# Designing a minibinder against dihydroneopterin aldolase

The target is dihydroneopterin aldolase from Alphaproteobacteria.

Target sequence: MTTRDRIFVRDFVLPAEIGIYGHEFGRTQKVRFNVTVELAGSTRGARDLTTVMSYDIVTDAIRAILARGHIQFVEMLAEEIADAVLADERAACVHVRVEKLEIIDGGVGVEIVRERRAPGG

Starting binder, the first baseline: SREAAARLYEEIKALAEFVYKQGIDDEEIKKGLKHAIRLFMAGELEEGFRVLEELQRMAEEAAQ

The two are predicted to dock like this:
Amino acid sequence: MTTRDRIFVRDFVLPAEIGIYGHEFGRTQKVRFNVTVELAGSTRGARDLTTVMSYDIVTDAIRAILARGHIQFVEMLAEEIADAVLADERAACVHVRVEKLEIIDGGVGVEIVRERRAPGG
Amino acid sequence: SREAAARLYEEIKALAEFVYKQGIDDEEIKKGLKHAIRLFMAGELEEGFRVLEELQRMAEEAAQ
Repeated sequence: MTTRDRIFVRDFVLPAEIGIYGHEFGRTQKVRFNVTVELAGSTRGARDLTTVMSYDIVTDAIRAILARGHIQFVEMLAEEIADAVLADERAACVHVRVEKLEIIDGGVGVEIVRERRAPGG
Repeated sequence: SREAAARLYEEIKALAEFVYKQGIDDEEIKKGLKHAIRLFMAGELEEGFRVLEELQRMAEEAAQ
């Protein structure tokens, strides 16, 4: 049994403009992000920081996506995060969980898993 | 297919943005959009496109 090395961002909370009922632009609600990236290569013996993917790639991607404006669904937010992370060739697979924290006492949302696909197959 | 999935996603996104920008507050349209995104997530692309087509008509009527 072989597993990939992983990096992650755990319980990252940001205010997000999200929801389908938002006729009033500019309101935010707390959203919790949990992202795990399975790396394409080993972290063992890495001598160059650019060789191993930084979790800053993940947090920067989340901030950039939220900065674009209002997002209608947690599903869309999760997909865009996955796409942004997988744009880095060091990422083989990404697990993304996005939770709204203001709907119930707890979190409601979506969790997806997306893999890098080889061209043509 | 991968191309069809991407197209469905982008069309759902565009309609959701239209509904938001128009201030449409119709519960059937909102329920329909949630259904469409769930169909996308499930890989039910043909049903997703069918649901989306009906939602587009409903949204256009609601925007008048």

All structures and outcomes below are computed by a structural model, so they are plausible predictions that no measurement has checked.

## Mutant 1

What does K13A + K30H + F40R do to the starting binder?

Prediction: The mutant ranks far better and becomes the baseline. In binder helix 1, Lys13 gives up its salt bridge to target Glu80 and its contact with Met76, while Ala13 makes a backbone hydrogen bond to target Gln72. In helix 2, His30 keeps the lysine's place against target Ile20 and Tyr21, and Arg40 meets target Met76 where Phe40 met Glu79. Binder Ile12, Lys34 and Arg38 gain contacts with target Phe73, Tyr21 and Glu75, respectively. The helices may fit more closely, though no single substitution can take the credit.

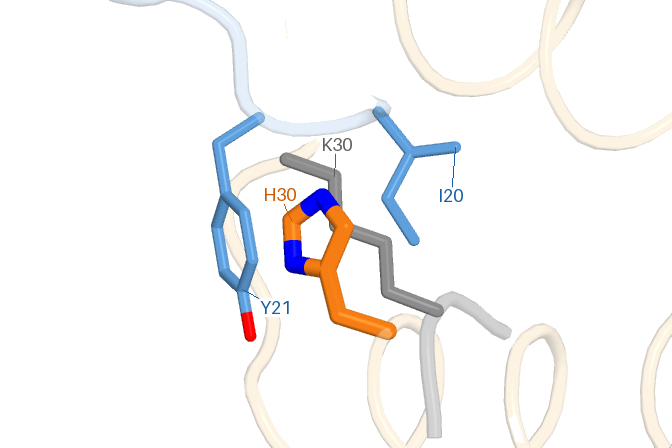
K30H beside target Ile20 and Tyr21, with the old side chain gray, the new one orange and target residues blue. The close-ups each come from a single predicted structure, whose polar contacts are dashed; some don't hold up in repeat predictions, and the text doesn't count them.

## Mutant 2

How does A16S + R40M, one substitution in each helix, compare with this baseline?

Prediction: It ranks much worse, and the model finds no reliable binding mode. Binder Ala16 grazes target Ile20, Gln72 and Phe73, a largely nonpolar spot that may not suit a hydroxyl. Met40 also removes a positive charge facing an acidic part of the target. Either could be responsible.

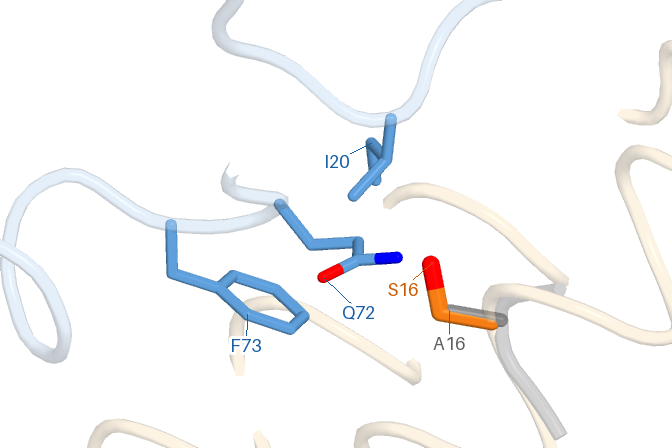
A16S with target Ile20, Gln72 and Phe73.

## Mutant 3

What should we expect from A6R + E17Q + I37M?

Prediction: The combination is expected to reduce affinity. Binder Arg6, like the alanine, finds no steady partner, and Met37 keeps the isoleucine's contacts with target Phe73, Glu75 and Met76. Binder Gln17 hydrogen-bonds to target Gln72, but Ala13 loses its bond to that residue. Binder Arg40 trades target Met76 for a salt bridge with Glu79, while Arg38 loses its packing against target Glu75. These exchanges do not clearly explain the decline.

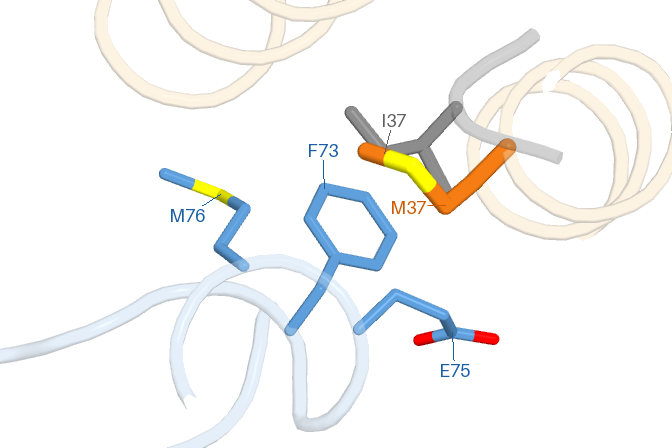
I37M with target Phe73, Glu75 and Met76.

## Mutant 4

Does R2E + E27V, near the start of each helix, help or hurt?

Prediction: The modelled interaction gets weaker. Glu2 ends the close approach between binder Arg2 and the like-charged target Arg117, but gains no steady contact. Val27 cannot keep the glutamate's hydrogen bond to target Tyr21, and binder Lys34 loses its own bond to that tyrosine. Those losses probably outweigh the relief from repulsion.

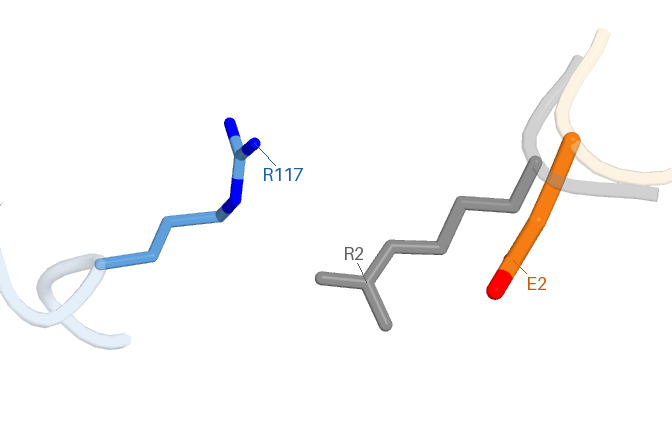
R2E with target Arg117.

## Mutant 5

What happens with E17Y + I37V?

Prediction: This pair is predicted to be deleterious. Binder Tyr17 only brushes target Phe25 and Gln72. Val37, one carbon smaller than isoleucine, still reaches target Phe73 and Glu75 but no longer Met76. Binder Ala13 loses its hydrogen bond to target Gln72, and Arg38 its salt bridge to target Glu75, suggesting a looser fit along both helices.

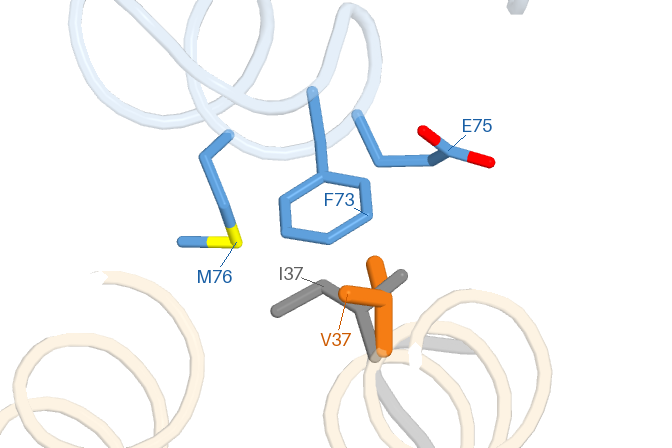
I37V with target Phe73, Glu75 and Met76.

## Mutant 6

Both side chains grow longer in A16M + I37K, so how does it fare?

Prediction: It ranks far worse, with no dependable placement on the target. Methionine may be too large for the space binder Ala16 occupies beside target Ile20, Gln72 and Phe73. Lys37 could in principle pair with target Glu75, but it also brings a charge against Phe73 and Met76, which is likely costly.

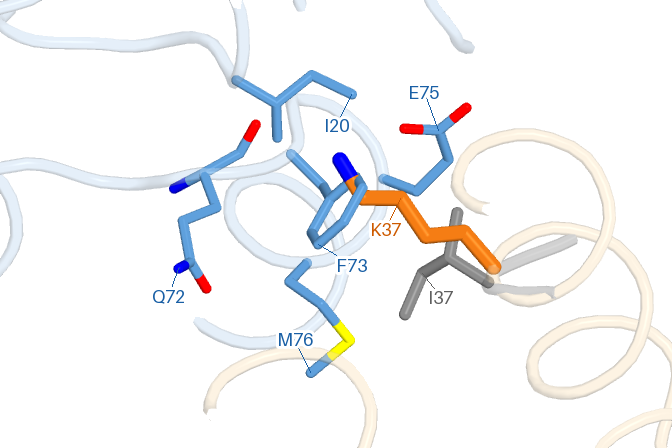
A16M + I37K laid onto the baseline pose, showing I37K with target Ile20, Gln72, Phe73, Glu75 and Met76.

## Mutant 7

Where does Y20E + K34R + I37R rank?

Prediction: Far worse than the baseline, and the model cannot settle on a complex. Glu20 removes the binder ring that lay against target Gly22 and Phe25. Arg34 enlarges a lysine that touched target Ile20 and hydrogen-bonded to Tyr21. Arg37 again puts a charge by target Phe73 and Met76. Lost nonpolar contact is a plausible cause.

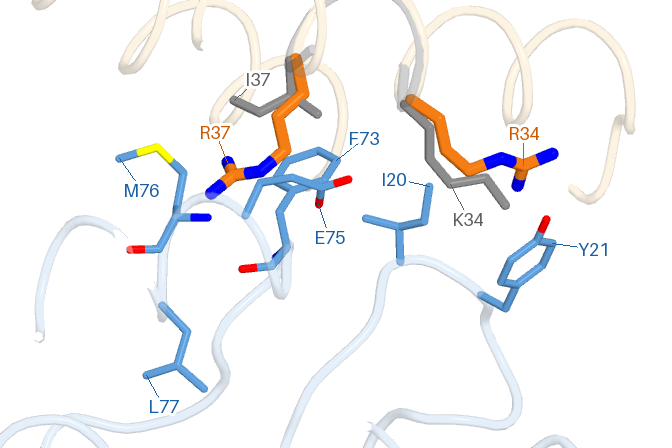
I37R and K34R, laid onto the baseline pose, with target Ile20, Tyr21, Phe73, Glu75, Met76 and Leu77.

## Mutant 8

What is the effect of A13K + H30L + M41F, which includes the original lysine at position 13?

Prediction: The mutant ranks worse. Binder Lys13 returns to target Met76 at the expense of the backbone bond to Gln72. Leu30 keeps the histidine's contacts, and Phe41 reaches beyond target Glu75 to Glu111 and Ile112. However, binder Tyr20 leaves target Gly22, Ile37 leaves target Met76, and Lys34 touches target Tyr21 without a hydrogen bond. The bulkier residues may shift the binder, gaining some contacts at the cost of others.

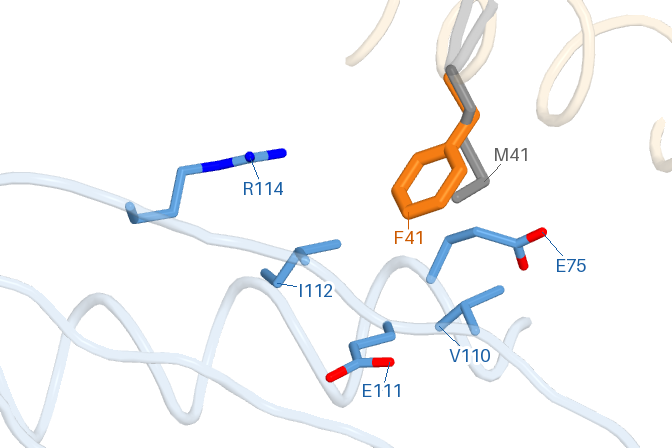
M41F with target Glu75, Val110, Glu111, Ile112 and Arg114, the old binder laid onto the new pose.

## Mutant 9

How does the binder respond to I12V + L33Q + M41A?

Prediction: The change is predicted to be strongly deleterious, leaving no trustworthy pose. Binder Ile12 and Leu33 both rested against target Phe73, with Leu33 also touching Ile20, and Met41 lay against target Glu75. Shortening two of these side chains and making the other polar probably leaves too little hydrophobic surface.

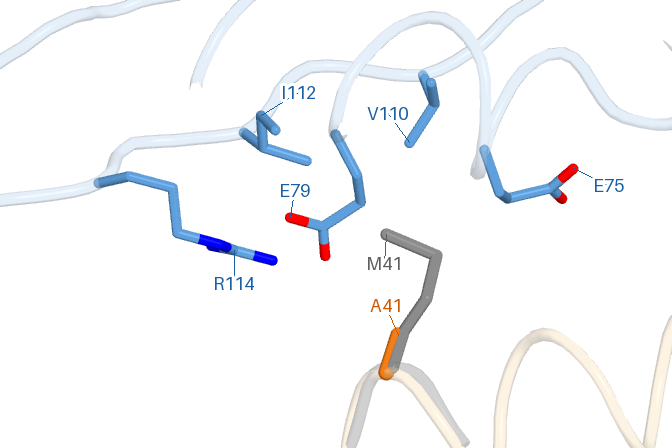
M41A, laid onto the baseline pose, with target Glu75, Glu79, Val110, Ile112 and Arg114.

## Mutant 10

What comes of R2K + E27F + M41L?

Prediction: A large drop in expected affinity, with the binder's position left uncertain. Lys2 keeps the positive charge that sat near target Arg117. Phe27 cannot reproduce the glutamate's hydrogen bond to target Tyr21, and branched Leu41 may fit beside target Glu75 less easily than flexible methionine. Their separate effects are unknown.

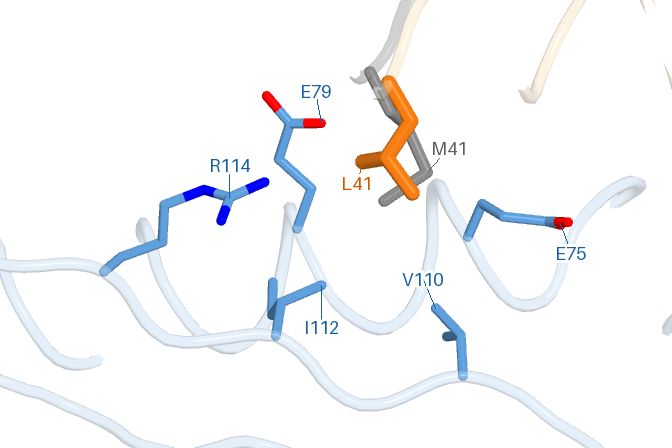
M41L with target Glu75, Glu79, Val110, Ile112 and Arg114.

## Mutant 11

What do two tryptophans and a threonine, R2W + A13T + K34W, bring?

Prediction: The modelled interaction gets much weaker. Binder Trp2 hardly reaches target Arg117. Thr13 keeps the backbone bond to target Gln72 and adds contact with Gln72 and Phe73. Trp34 covers target Ile20, Tyr21 and Phe73 but loses the lysine's hydrogen bond, and binder Arg38 no longer leans on target Glu75. The contacts do not account for so large a decline.

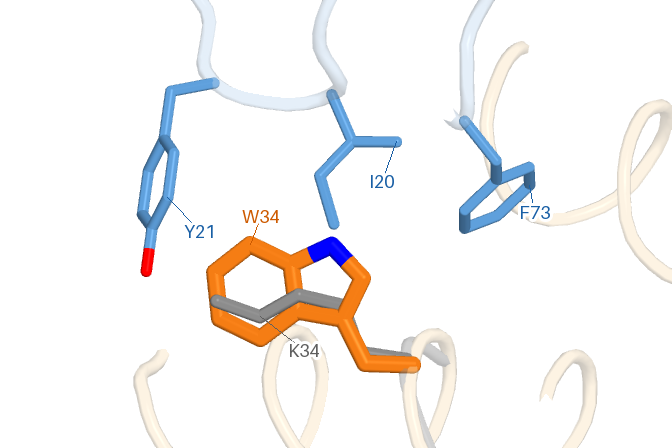
K34W with target Ile20, Tyr21 and Phe73.

## Mutant 12

All of H30M + L33I + I37L falls in helix 2, so what follows?

Prediction: The mutant ranks far worse and has no convincing docked arrangement. Met30 removes the binder ring beside target Ile20 and Tyr21. The other two substitutions preserve size and hydrophobicity but move the side-chain branch points around target Phe73. Shape may therefore matter here as well as nonpolar character.

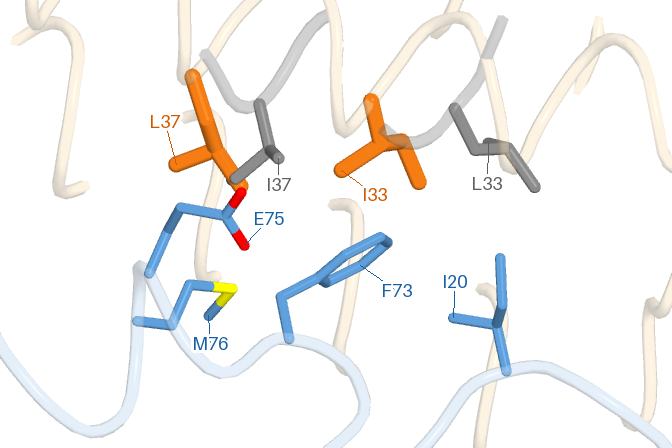
I37L and L33I with target Ile20, Phe73, Glu75 and Met76.

## Mutant 13

How does A13T + R38E compare with the baseline?

Prediction: It is expected to reduce affinity. Binder Thr13 again keeps the backbone bond and touches target Gln72 and Phe73. At binder position 38, a salt bridge to target Glu75 becomes a meeting of two negative charges. Repulsion is the likely cost, although threonine has now appeared in two poorer mutants and may contribute.

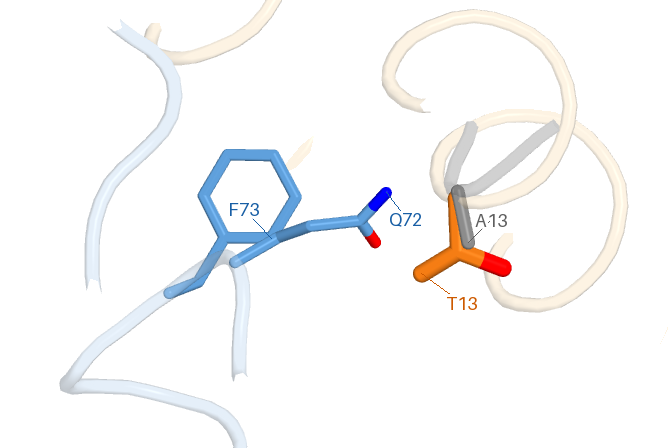
A13T with target Gln72 and Phe73.

## Mutant 14

What does Y9L + K34H + I37M do?

Prediction: It is expected to enhance affinity, and it becomes the baseline. Binder Leu9 keeps the tyrosine's contact with target Met76. His34 gives up the hydrogen bond to target Tyr21 but touches Phe73 as well as Ile20, and Met37 lies against target Phe73 and Glu75. Binder Arg38 loses its salt bridge to target Glu75, while Arg40 leaves target Met76 to pair with Glu79. A better fit around target Phe73 may explain the gain. I37M also appeared in mutant 3, which ranked worse, so the accompanying substitutions matter.

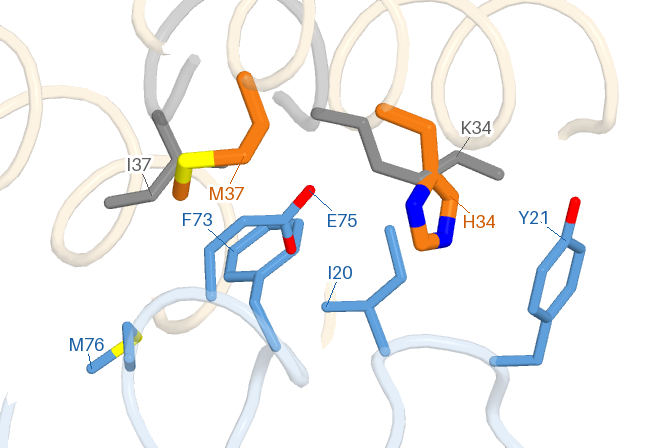
I37M and K34H with target Ile20, Tyr21, Phe73, Glu75 and Met76.

## Mutant 15

How do three aromatic substitutions, A13W + Y20F + L33Y, fare on this baseline?

Prediction: They rank much worse, and no binding geometry is well supported. Trp13 adds a large ring where the binder backbone bonded to target Gln72, and Tyr33 enlarges the leucine beside target Ile20. Crowding at either site seems likelier to matter than Phe20, which only removes a hydroxyl from the ring beside target Phe25.

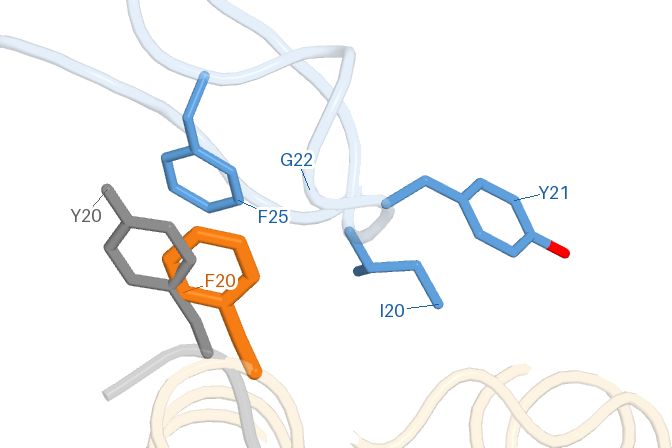
Y20F with target Ile20, Tyr21, Gly22 and Phe25.

## Mutant 16

What is the result of A16G + E17V + R40M?

Prediction: The set is predicted to be highly deleterious, and the model cannot place the binder with confidence. Gly16 removes the methyl group that touched target Phe73. Both it and Val17, replacing a glutamate that skimmed target Gln72, may destabilize binder helix 1. Met40 cannot form the salt bridge to target Glu79.

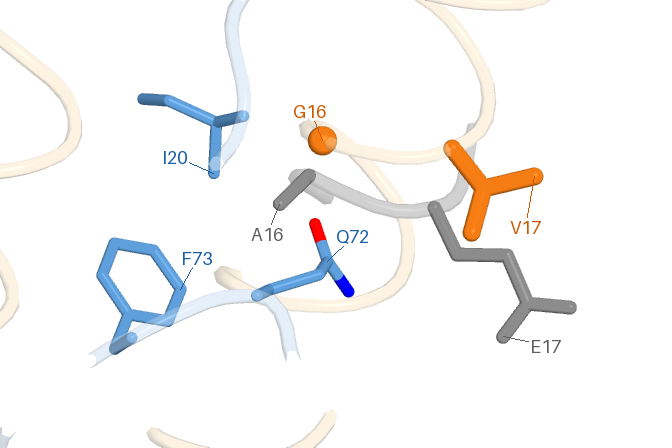
A16G and E17V with target Ile20, Gln72 and Phe73.

## Mutant 17

What happens when helix 1 receives A6R + I12S?

Prediction: The modelled interaction gets stronger, making this the baseline. Binder Arg6 forms a salt bridge with target Asp83, which it did not do in mutant 3. Ser12 still touches target Phe73, and binder Leu9 now reaches target Phe73 and Glu75. Binder Ala13 rests against target Gln72 without its hydrogen bond, and Met41 leaves target Glu75. The smaller serine may let the helix settle so that the arginine finds its partner.

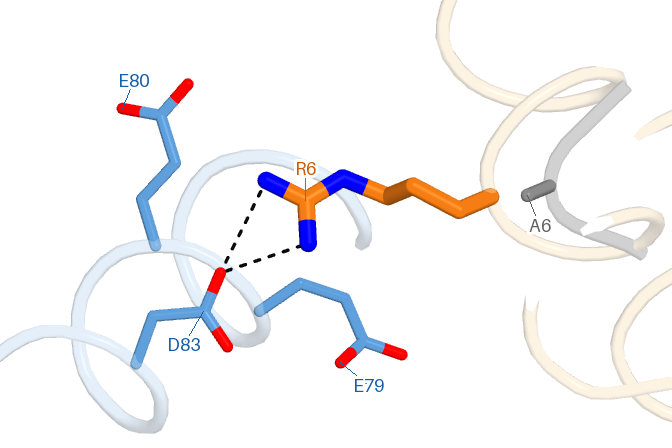
A6R with target Glu79, Glu80 and Asp83.

## Mutant 18

Where does R6G + L9V + L33R stand against this baseline?

Prediction: It ranks far worse, with no credible bound structure. Gly6 removes the binder's salt bridge to target Asp83. Val9 shortens a leucine that spanned target Phe73, Glu75, Met76 and Glu79, and Arg33 brings a charge against target Ile20 and Phe73. All three plausibly contribute.

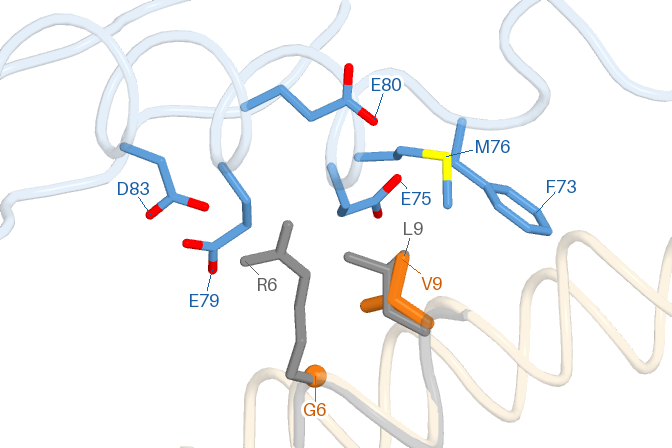
L9V and R6G, laid onto the baseline pose, with target Phe73, Glu75, Met76, Glu79, Glu80 and Asp83.

## The best design

Mutant 17 is the best overall, ranking far better than the start, with a confidently predicted interface. It carries A6R + Y9L + I12S + K13A + K30H + K34H + I37M + F40R.

Final sequence: SREAARRLLEESAALAEFVYKQGIDDEEIHKGLHHAMRLRMAGELEEGFRVLEELQRMAEEAAQ

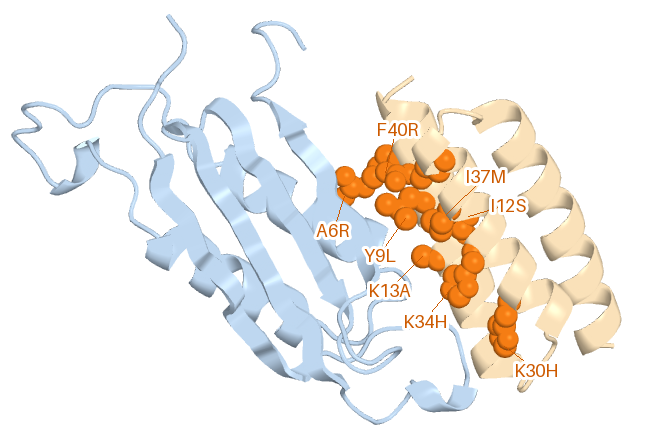
The final complex, with the target pale blue, the binder pale orange and side chains that differ from the start as orange spheres.

## What this target wants from a binder

The predictions favor a close, largely nonpolar fit around target Ile20, Phe73 and Met76. Binder Leu9, Leu33 and Met37 supply the hydrophobic side chains, while Ser12, Ala13 and Ala16 keep the facing side of helix 1 compact. Rings suit the neighboring target loop: binder His30 and His34 against target Ile20 and Tyr21, and binder Tyr20 against target Gly22 and Phe25. Flexible binder Met41 reaches target Val110.

Positive charge is favored opposite the target's acidic helix, where binder Arg6 pairs with Asp83 and binder Arg40 with Glu79, although Arg40 also lies near the like-charged target Arg114.

The predictions argue against charge at binder position 37, an acid at 38 and bulk at 13. Every mutant that replaced binder Ala16, Tyr20, Leu33 or Arg40 also ranked far worse. Since substitutions always came in groups, these preferences are inferences from combinations.